# Editing an antibody Fv against a LuxR family regulator

The target is a LuxR family transcriptional regulator from unclassified Nesterenkonia: MAEQTPQTTNLITLGEELLVQARESRHGRAARSVRGGEVAMRQSLLALTADSELAEHDAPEDAILYVLIGDLRIITADHEWELTTGDVVPIPQARHAVQADTDAVFLLTVLHR

The starting Fv, numbered sequentially along each chain: VH: EVQLVESGGGLVQPKGSLKLSCAASGFKFSYLWMNWVRQAPGKGLEWVARIKTKSNSYVTYYADSVKDRFTISRDDSQSMLYLQMNNLKTEDTAMYYCVRRFFDYWGQGTSVTVSS VL: DIQMTQSPASLSASVGETVTITCRASGNIDNELAWFQQKQGKSPQLLVYNAKNLEDGVPSRFSGSGSGTQYSLKINSLQPEDFGSYYCQHTENQITTFGGGTKLEIK

This is the structural model for those sequences.
């Protein structure tokens, strides 16, 4: 039996740290890998300042977005999702953008392969 | 099928005015920012203007080369994008393209020639 | 203000060759870069967004790479339909700029 205790990450505390970094950033955003590498389920925490956006991406086949702080939108050519703290949504299978209405923090979870 | 169809181009004298239109269909026009991009004959691409959506209070942005002379606007109820061009100069001669937010769909363009 | 310097301005290559077009930003742009192809007499078409993501329907012989201030578009196994002009694009502080373009001619 392994003696290792899993490391804990407080996403609110890290999110607030990322918001400070985002405010210093030219583009109003910051990100941190929470779970990465050669694992199937990957997680990134992202912070956006109000009125900033995450550049448009295609979603991986299986991904979800969970809002931890603030209000944001996911926008495609056909739909607009208004999201607030506590909301969870699947990433649309279309070209999309994530845009902050307030300072916002969200967790992106992606199943890789 | 997404379509962007520009119209309103033509021949105009310097210091004249012209209003371009772009009719959008095949997507939710009101959800997306819209852009105008131009290309002078034999030259590269130059972005001209952007208008955001109602949720962004319809804020607008312009290239320095057209600021204070051009006005971008939209009518979401009719899915129309416009570019009002005033005090035209010969260097405004170009093909003008209507382009949606992700730059994934471009119209075929409308030609503007500013010449005396 | 971020300036985009695209090179080369023109390029000739044979079918089957691999070519690389570069775009240099005057400051870090954090992969916020797109590539466009324009065939003669046609509207531009998006090839790559966010530096590395291939637009749907674009052949896999196209690929984008780079980080920071230096970005590249690579075309493997060049085909006759690939000739035309190529542009990089970046948006900074709500202002969009295109690179000066690269004209690709097939020998």

All structures and effects described here come from computation, and none has been measured in the laboratory.

## Heavy Y31K + light L54Y

Heavy Y31 rests against target D78 and H79, while light L54 has no steady contact. What happens when they become lysine and tyrosine?

Result: The mutant is computed to be strongly unfavorable. It has no reliable pose, so the cause is uncertain, but a positive charge near target D78 apparently does not suffice.

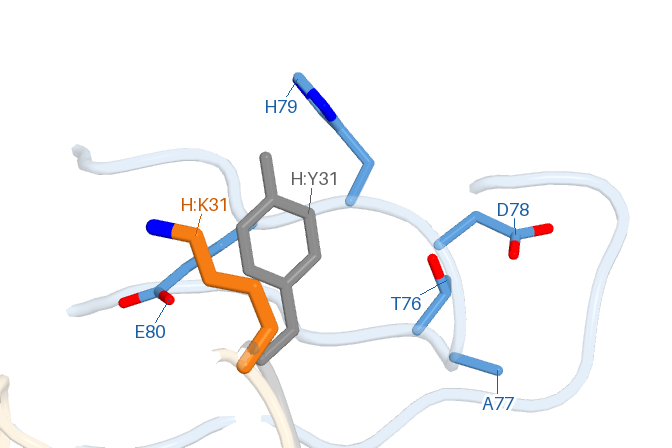
Heavy Y31K beside target T76 through E80, with the old side chain gray, the new one orange and target residues blue. Only one of the repeated predictions is pictured each time, with dashes for its possible hydrogen bonds; some don't hold up in repeat predictions, and the text doesn't count them.

## Heavy L32V + light D30S

Heavy L32 lies against target A77, and light D30 hydrogen-bonds to target H27. How do two shorter side chains fare?

Result: The pair is computed to be very unfavorable, and the Fv cannot be placed with confidence. Either replacement may fall short of its partner.

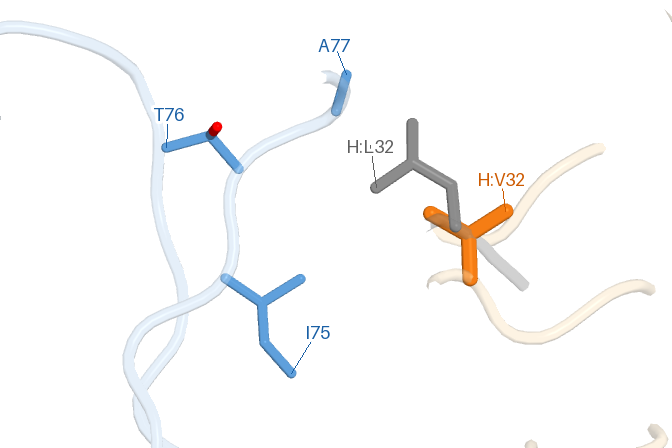
Heavy L32V with target I75, T76 and A77.

## Heavy S55K + light Y49L + light N50K + light H90N

Light Y49 covers target E56, H57, D58 and R95, and light N50 meets target H57. Heavy S55 only grazes the target, and light H90 lacks a steady partner. What does replacing all four do?

Result: The effect is computed to be highly unfavorable. No dependable pose emerges, though losing the broad tyrosine surface is a plausible cause.

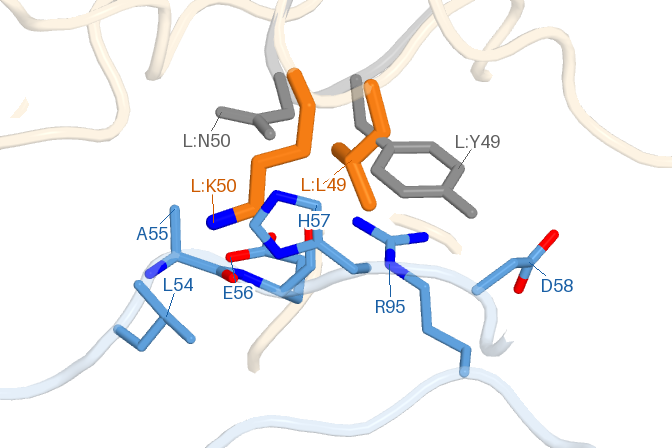
Light N50K + light Y49L, overlaid on the earlier design's pose, near target L54 through D58 and R95.

## Heavy F102N + light I29E

Heavy F102, in CDR-H3, sits against target E56, R95 and H96, while light I29 brushes target R26 and H27. What if both turn polar?

Result: This is computed to be strongly unfavorable, with no trustworthy pose. Asparagine probably cannot replace the ring's packing, although the glutamate could also disturb CDR-L1.

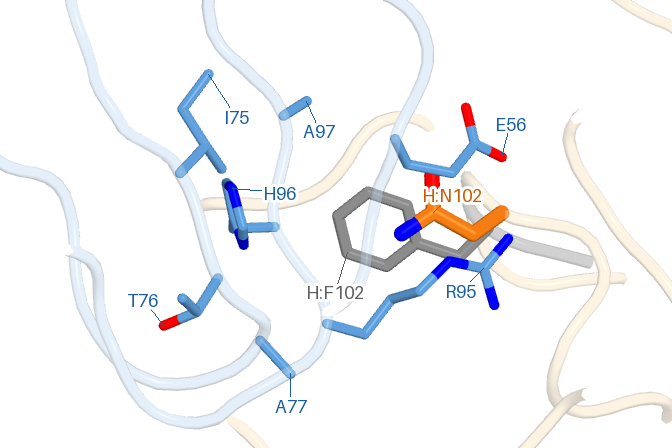
Heavy F102N, overlaid on the earlier design's pose, near target E56, T76, R95 and H96.

## Heavy K28L + heavy N56Y + light D30E + light D56Q

Heavy K28 touches target D78 and shares a backbone hydrogen bond with target A77, and heavy N56 skims target Q99. Light D30 bonds to target H27, and light D56 lies near the like-charged target D58. How do these edits combine?

Result: Together they are computed to be very unfavorable. Any relief of charge repulsion seems outweighed, but the pose is too uncertain to say by what.

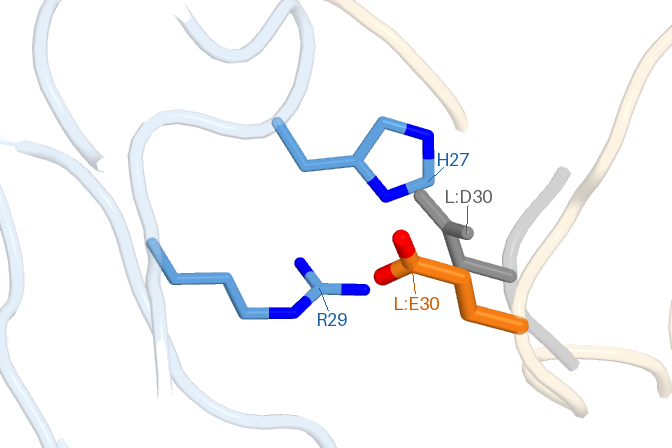
Light D30E with target H27 and R29.

## Heavy F27I + heavy Y31W + light Y49H + light E92L

Heavy F27 grazes target A77 and D78, heavy Y31 meets target D78 and H79, and light Y49 spans target E56 through D58 and R95. Light E92 forms a salt bridge with target R26 and a hydrogen bond with target H27. What follows from changing them?

Result: The mutant is computed to be highly unfavorable and lacks a credible pose. Leucine cannot keep the salt bridge, one of several possible costs.

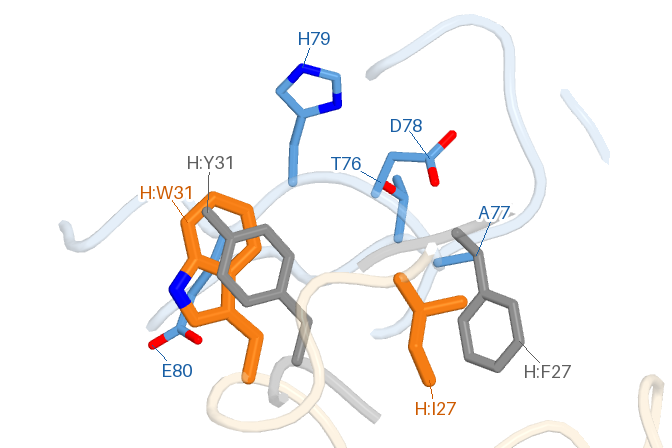
Heavy Y31W + heavy F27I beside target T76 through E80.

## Heavy Y31N + light E92D

Heavy Y31 leans on target D78 and H79, and light E92 engages target R26 and H27. What do a small amide and a shorter acid do here?

Result: They are computed to be favorable, and both carry forward in the best design so far. Heavy N31 hydrogen-bonds to the backbone of target T76 and H79, while light D92 keeps the bridge to target R26. Target Q99 now bonds to heavy N56 instead of heavy R101, and light N28 loses its bond to target R26. The new backbone bonds may outweigh the lost contacts, but neither edit is tested alone.

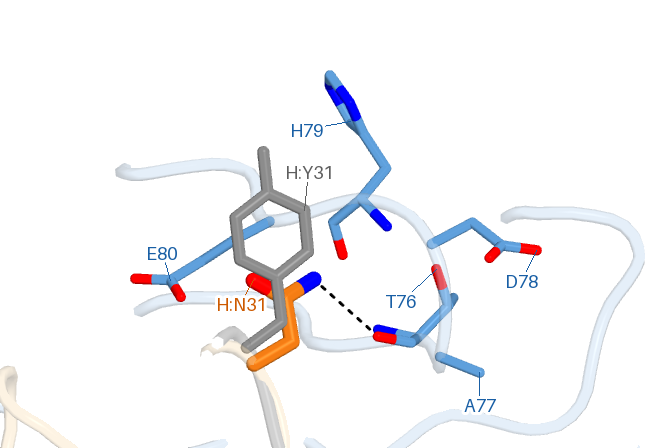
Heavy Y31N beside target T76 through E80.

## Heavy S55Q + light N93H

Heavy S55 lightly touches target R73 and Q99, as light N93 does target S52 and E53. What comes of enlarging both?

Result: The change is computed to be unfavorable. Heavy Q55 reaches target R73 and hydrogen-bonds to target D101, light H93 stays marginal, and light D30 gains a salt bridge to target R29. These added contacts do not explain the decline.

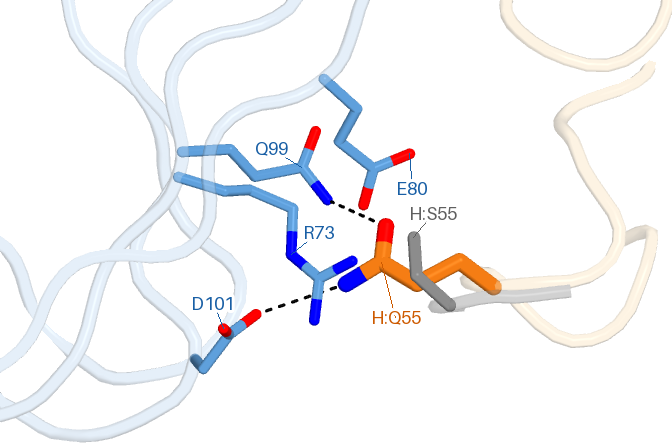
Heavy S55Q with target R73, E80, Q99 and D101.

## Heavy N56R + heavy F103W

Heavy N56, in CDR-H2, hydrogen-bonds to target Q99, and heavy F103 makes no lasting contact. How do arginine and tryptophan compare?

Result: Computed to be favorable, this mutant becomes the best design so far. Heavy R56 forms salt bridges with target D51 and D101, lies against target Q99 and bonds to the backbone of target A100. A long cation plausibly suits these acids, though heavy W103, still without a steady contact, could contribute indirectly. Heavy K52 bridges to target E53 as heavy W33 loses its packing there, and light D30 bridges to target R29.

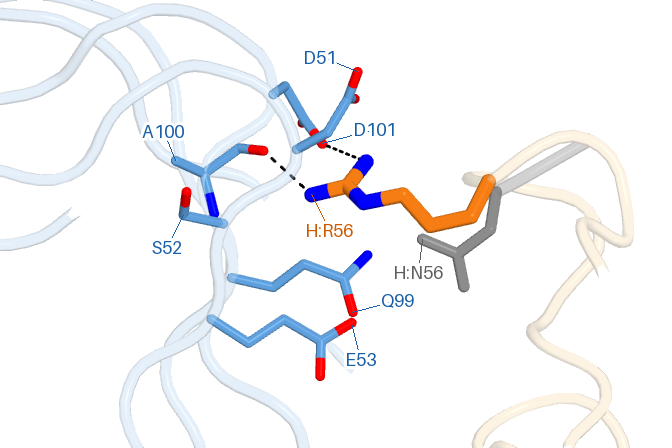
Heavy N56R with target D51, Q99, A100 and D101.

## Heavy R56Y + heavy F102L

Heavy R56 pairs with target D51 and D101, and heavy F102 nestles against target E56, T76, R95 and H96. What if tyrosine and leucine take their places?

Result: The exchange is computed to be strongly unfavorable and leaves the pose unresolved. The missing charge, the missing phenyl ring or both may be responsible.

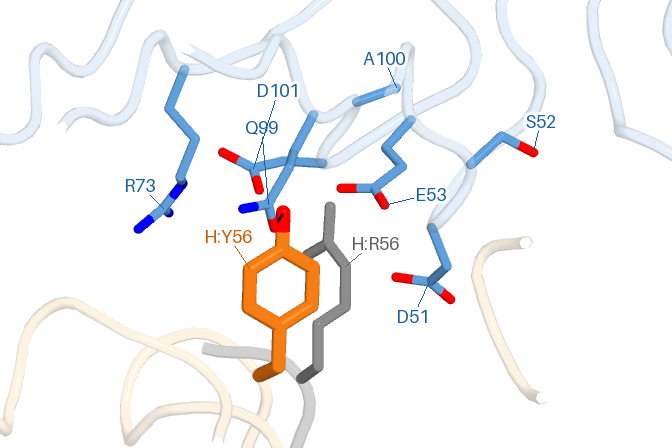
Heavy R56Y with target D51, R73, Q99 and D101.

## Heavy F27L + light H90F

Heavy F27 has only glancing contact with target A77 and D78, and light H90 with target H27. What is the effect of editing these peripheral residues?

Result: It is computed to be very unfavorable. Light F90 settles against target H27, but heavy L27 has no steady contact, and heavy K28 and N31 lose their bonds to the target backbone. Heavy F27 may therefore support the shape of CDR-H1.

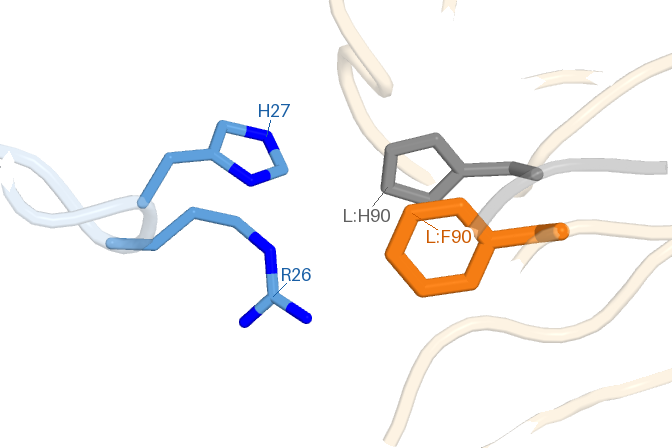
Light H90F with target R26 and H27.

## Heavy N31Y + heavy R101K + light K52A + light T96V

Heavy N31 bonds to the backbone of target T76 and H79, and heavy R101 bridges to target E53. Light K52 and T96 have no steady partners. How does this set fare?

Result: The set is computed to be favorable, and all four edits join the best design so far. The restored heavy Y31 covers target D78, H79 and E80, heavy K101 keeps the bridge, and both light positions remain unengaged. Heavy W33 trades a hydrogen bond for packing at target E53, heavy K52 loses its bridge there, and heavy S55 loses a bond to target Q99. The broader packing may help, but the contacts offer no clear explanation.

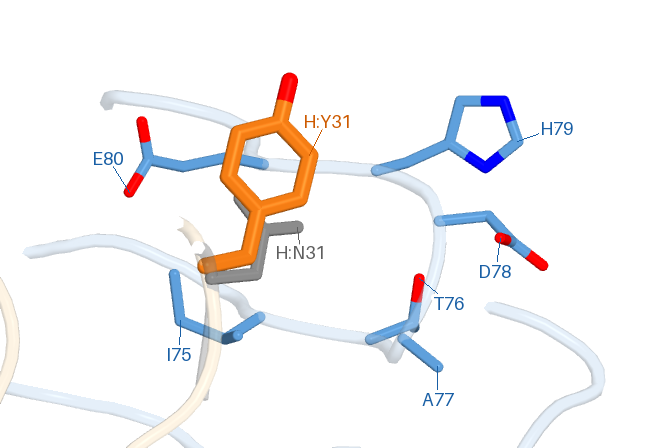
Heavy N31Y beside target I75 through E80.

## Heavy R56Q + heavy F102L

Heavy R56 now bonds to target Q99 and A100 and bridges to target D101, close to the like-charged target R73. Heavy F102 contacts target E56, T76, R95 and H96. What do glutamine and leucine bring?

Result: The pair is computed to be highly unfavorable. Heavy Q56 merely brushes target D51 and Q99, and heavy L102 retains only target E56. Both sites lose contacts, which likely outweighs gains such as a bridge from heavy K101 to target E56.

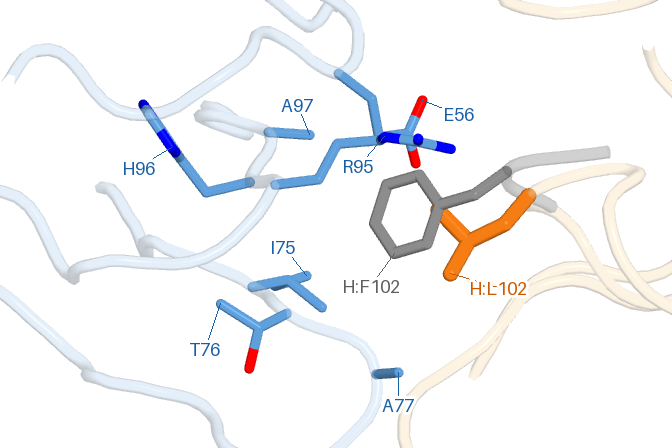
Heavy F102L with target E56, T76, R95 and H96.

## Heavy L32F + heavy F102M + light I29V + light N53R

Heavy L32 touches target A77, and heavy F102 fills the site around target R95 and H96. Light I29 skims target R26 and H27, and light N53 hydrogen-bonds to target D58. What happens when all four change?

Result: The outcome is computed to be strongly unfavorable, without a convincing pose. Flexible methionine may substitute poorly for a flat ring, but no single edit can be blamed.

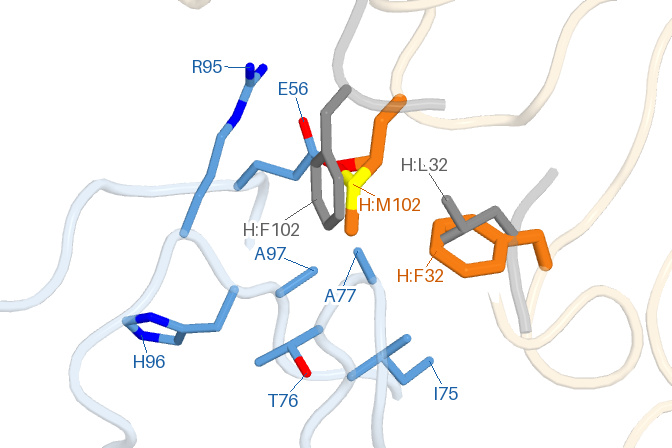
Heavy F102M + heavy L32F with target E56, T76, A77, R95 and H96.

## Heavy L32I + heavy F102W + light N28F + light I29Y

Heavy L32 meets target A77, and heavy F102 meets target E56, T76, R95 and H96. The backbone of light N28 bonds to target R26, which light I29 grazes. How does this more aromatic mutant compare?

Result: It is computed to be unfavorable. Heavy W102 spreads onto target H57 and A77, and light Y29 engages target R26 and H27. However, heavy I32 loosens, light F28 disengages, and light E32, Y49 and N53 lose packing. The larger rings may displace neighboring contacts.

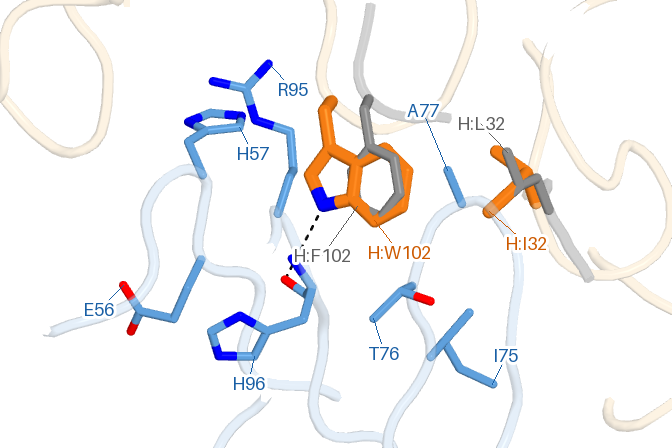
Heavy F102W + heavy L32I with target H57, T76, A77, R95 and H96.

## Heavy Y31T + heavy L32S + light D30Y + light E32Y

Heavy Y31 and L32 cover target A77 through E80. Light D30 and E32 both bridge to target R29, and the latter also contacts target H27 and A55. What if the heavy pair shrinks and the light pair turns aromatic?

Result: This combination is computed to be very unfavorable. Its pose is unreliable, but removing both acids along with the CDR-H1 packing is a likely cause.

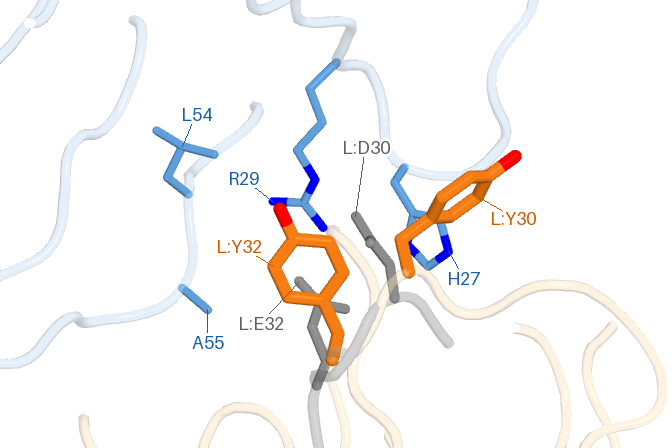
Light E32Y + light D30Y with target H27, R29, L54 and A55.

## Which design is best overall?

The best design carries heavy N56R + heavy R101K + heavy F103W + light K52A + light E92D + light T96V, with heavy position 31 back at tyrosine. It is computed to be far more favorable than the start, and its interface is predicted with moderate confidence.

Its sequence: VH: EVQLVESGGGLVQPKGSLKLSCAASGFKFSYLWMNWVRQAPGKGLEWVARIKTKSRSYVTYYADSVKDRFTISRDDSQSMLYLQMNNLKTEDTAMYYCVRKFWDYWGQGTSVTVSS VL: DIQMTQSPASLSASVGETVTITCRASGNIDNELAWFQQKQGKSPQLLVYNAANLEDGVPSRFSGSGSGTQYSLKINSLQPEDFGSYYCQHTDNQIVTFGGGTKLEIK

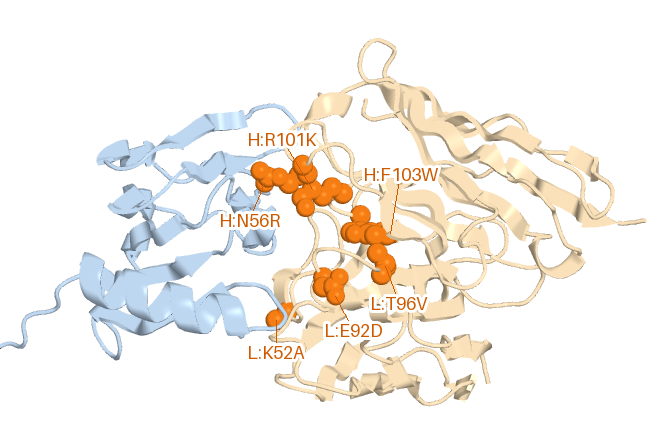
The final complex, with the target pale blue, the binder pale orange and side chains that differ from the start as orange spheres.

## What does this target want from a binder?

The predictions favor matching charges patch by patch. Arginine at heavy 56 reaches target D101, and a cation at heavy 101 pairs with target E53. Acids at light 30 and 32 meet target R29, while those at light 55 and 92 meet target R95 and R26, respectively.

For packing, they favor phenylalanine at heavy 102 and tyrosine at light 49 around target R95, with leucine at heavy 32 against target A77. Heavy 31 appears in improved designs both as tyrosine, which packs, and as asparagine, which bonds to the target backbone.

They argue against removing these charges, replacing heavy F102 with a smaller or larger residue, or disturbing possible loop supports such as heavy F27. Extra contacts alone do not ensure better predicted binding. Because every mutant combines edits, each preference for a single position remains an inference.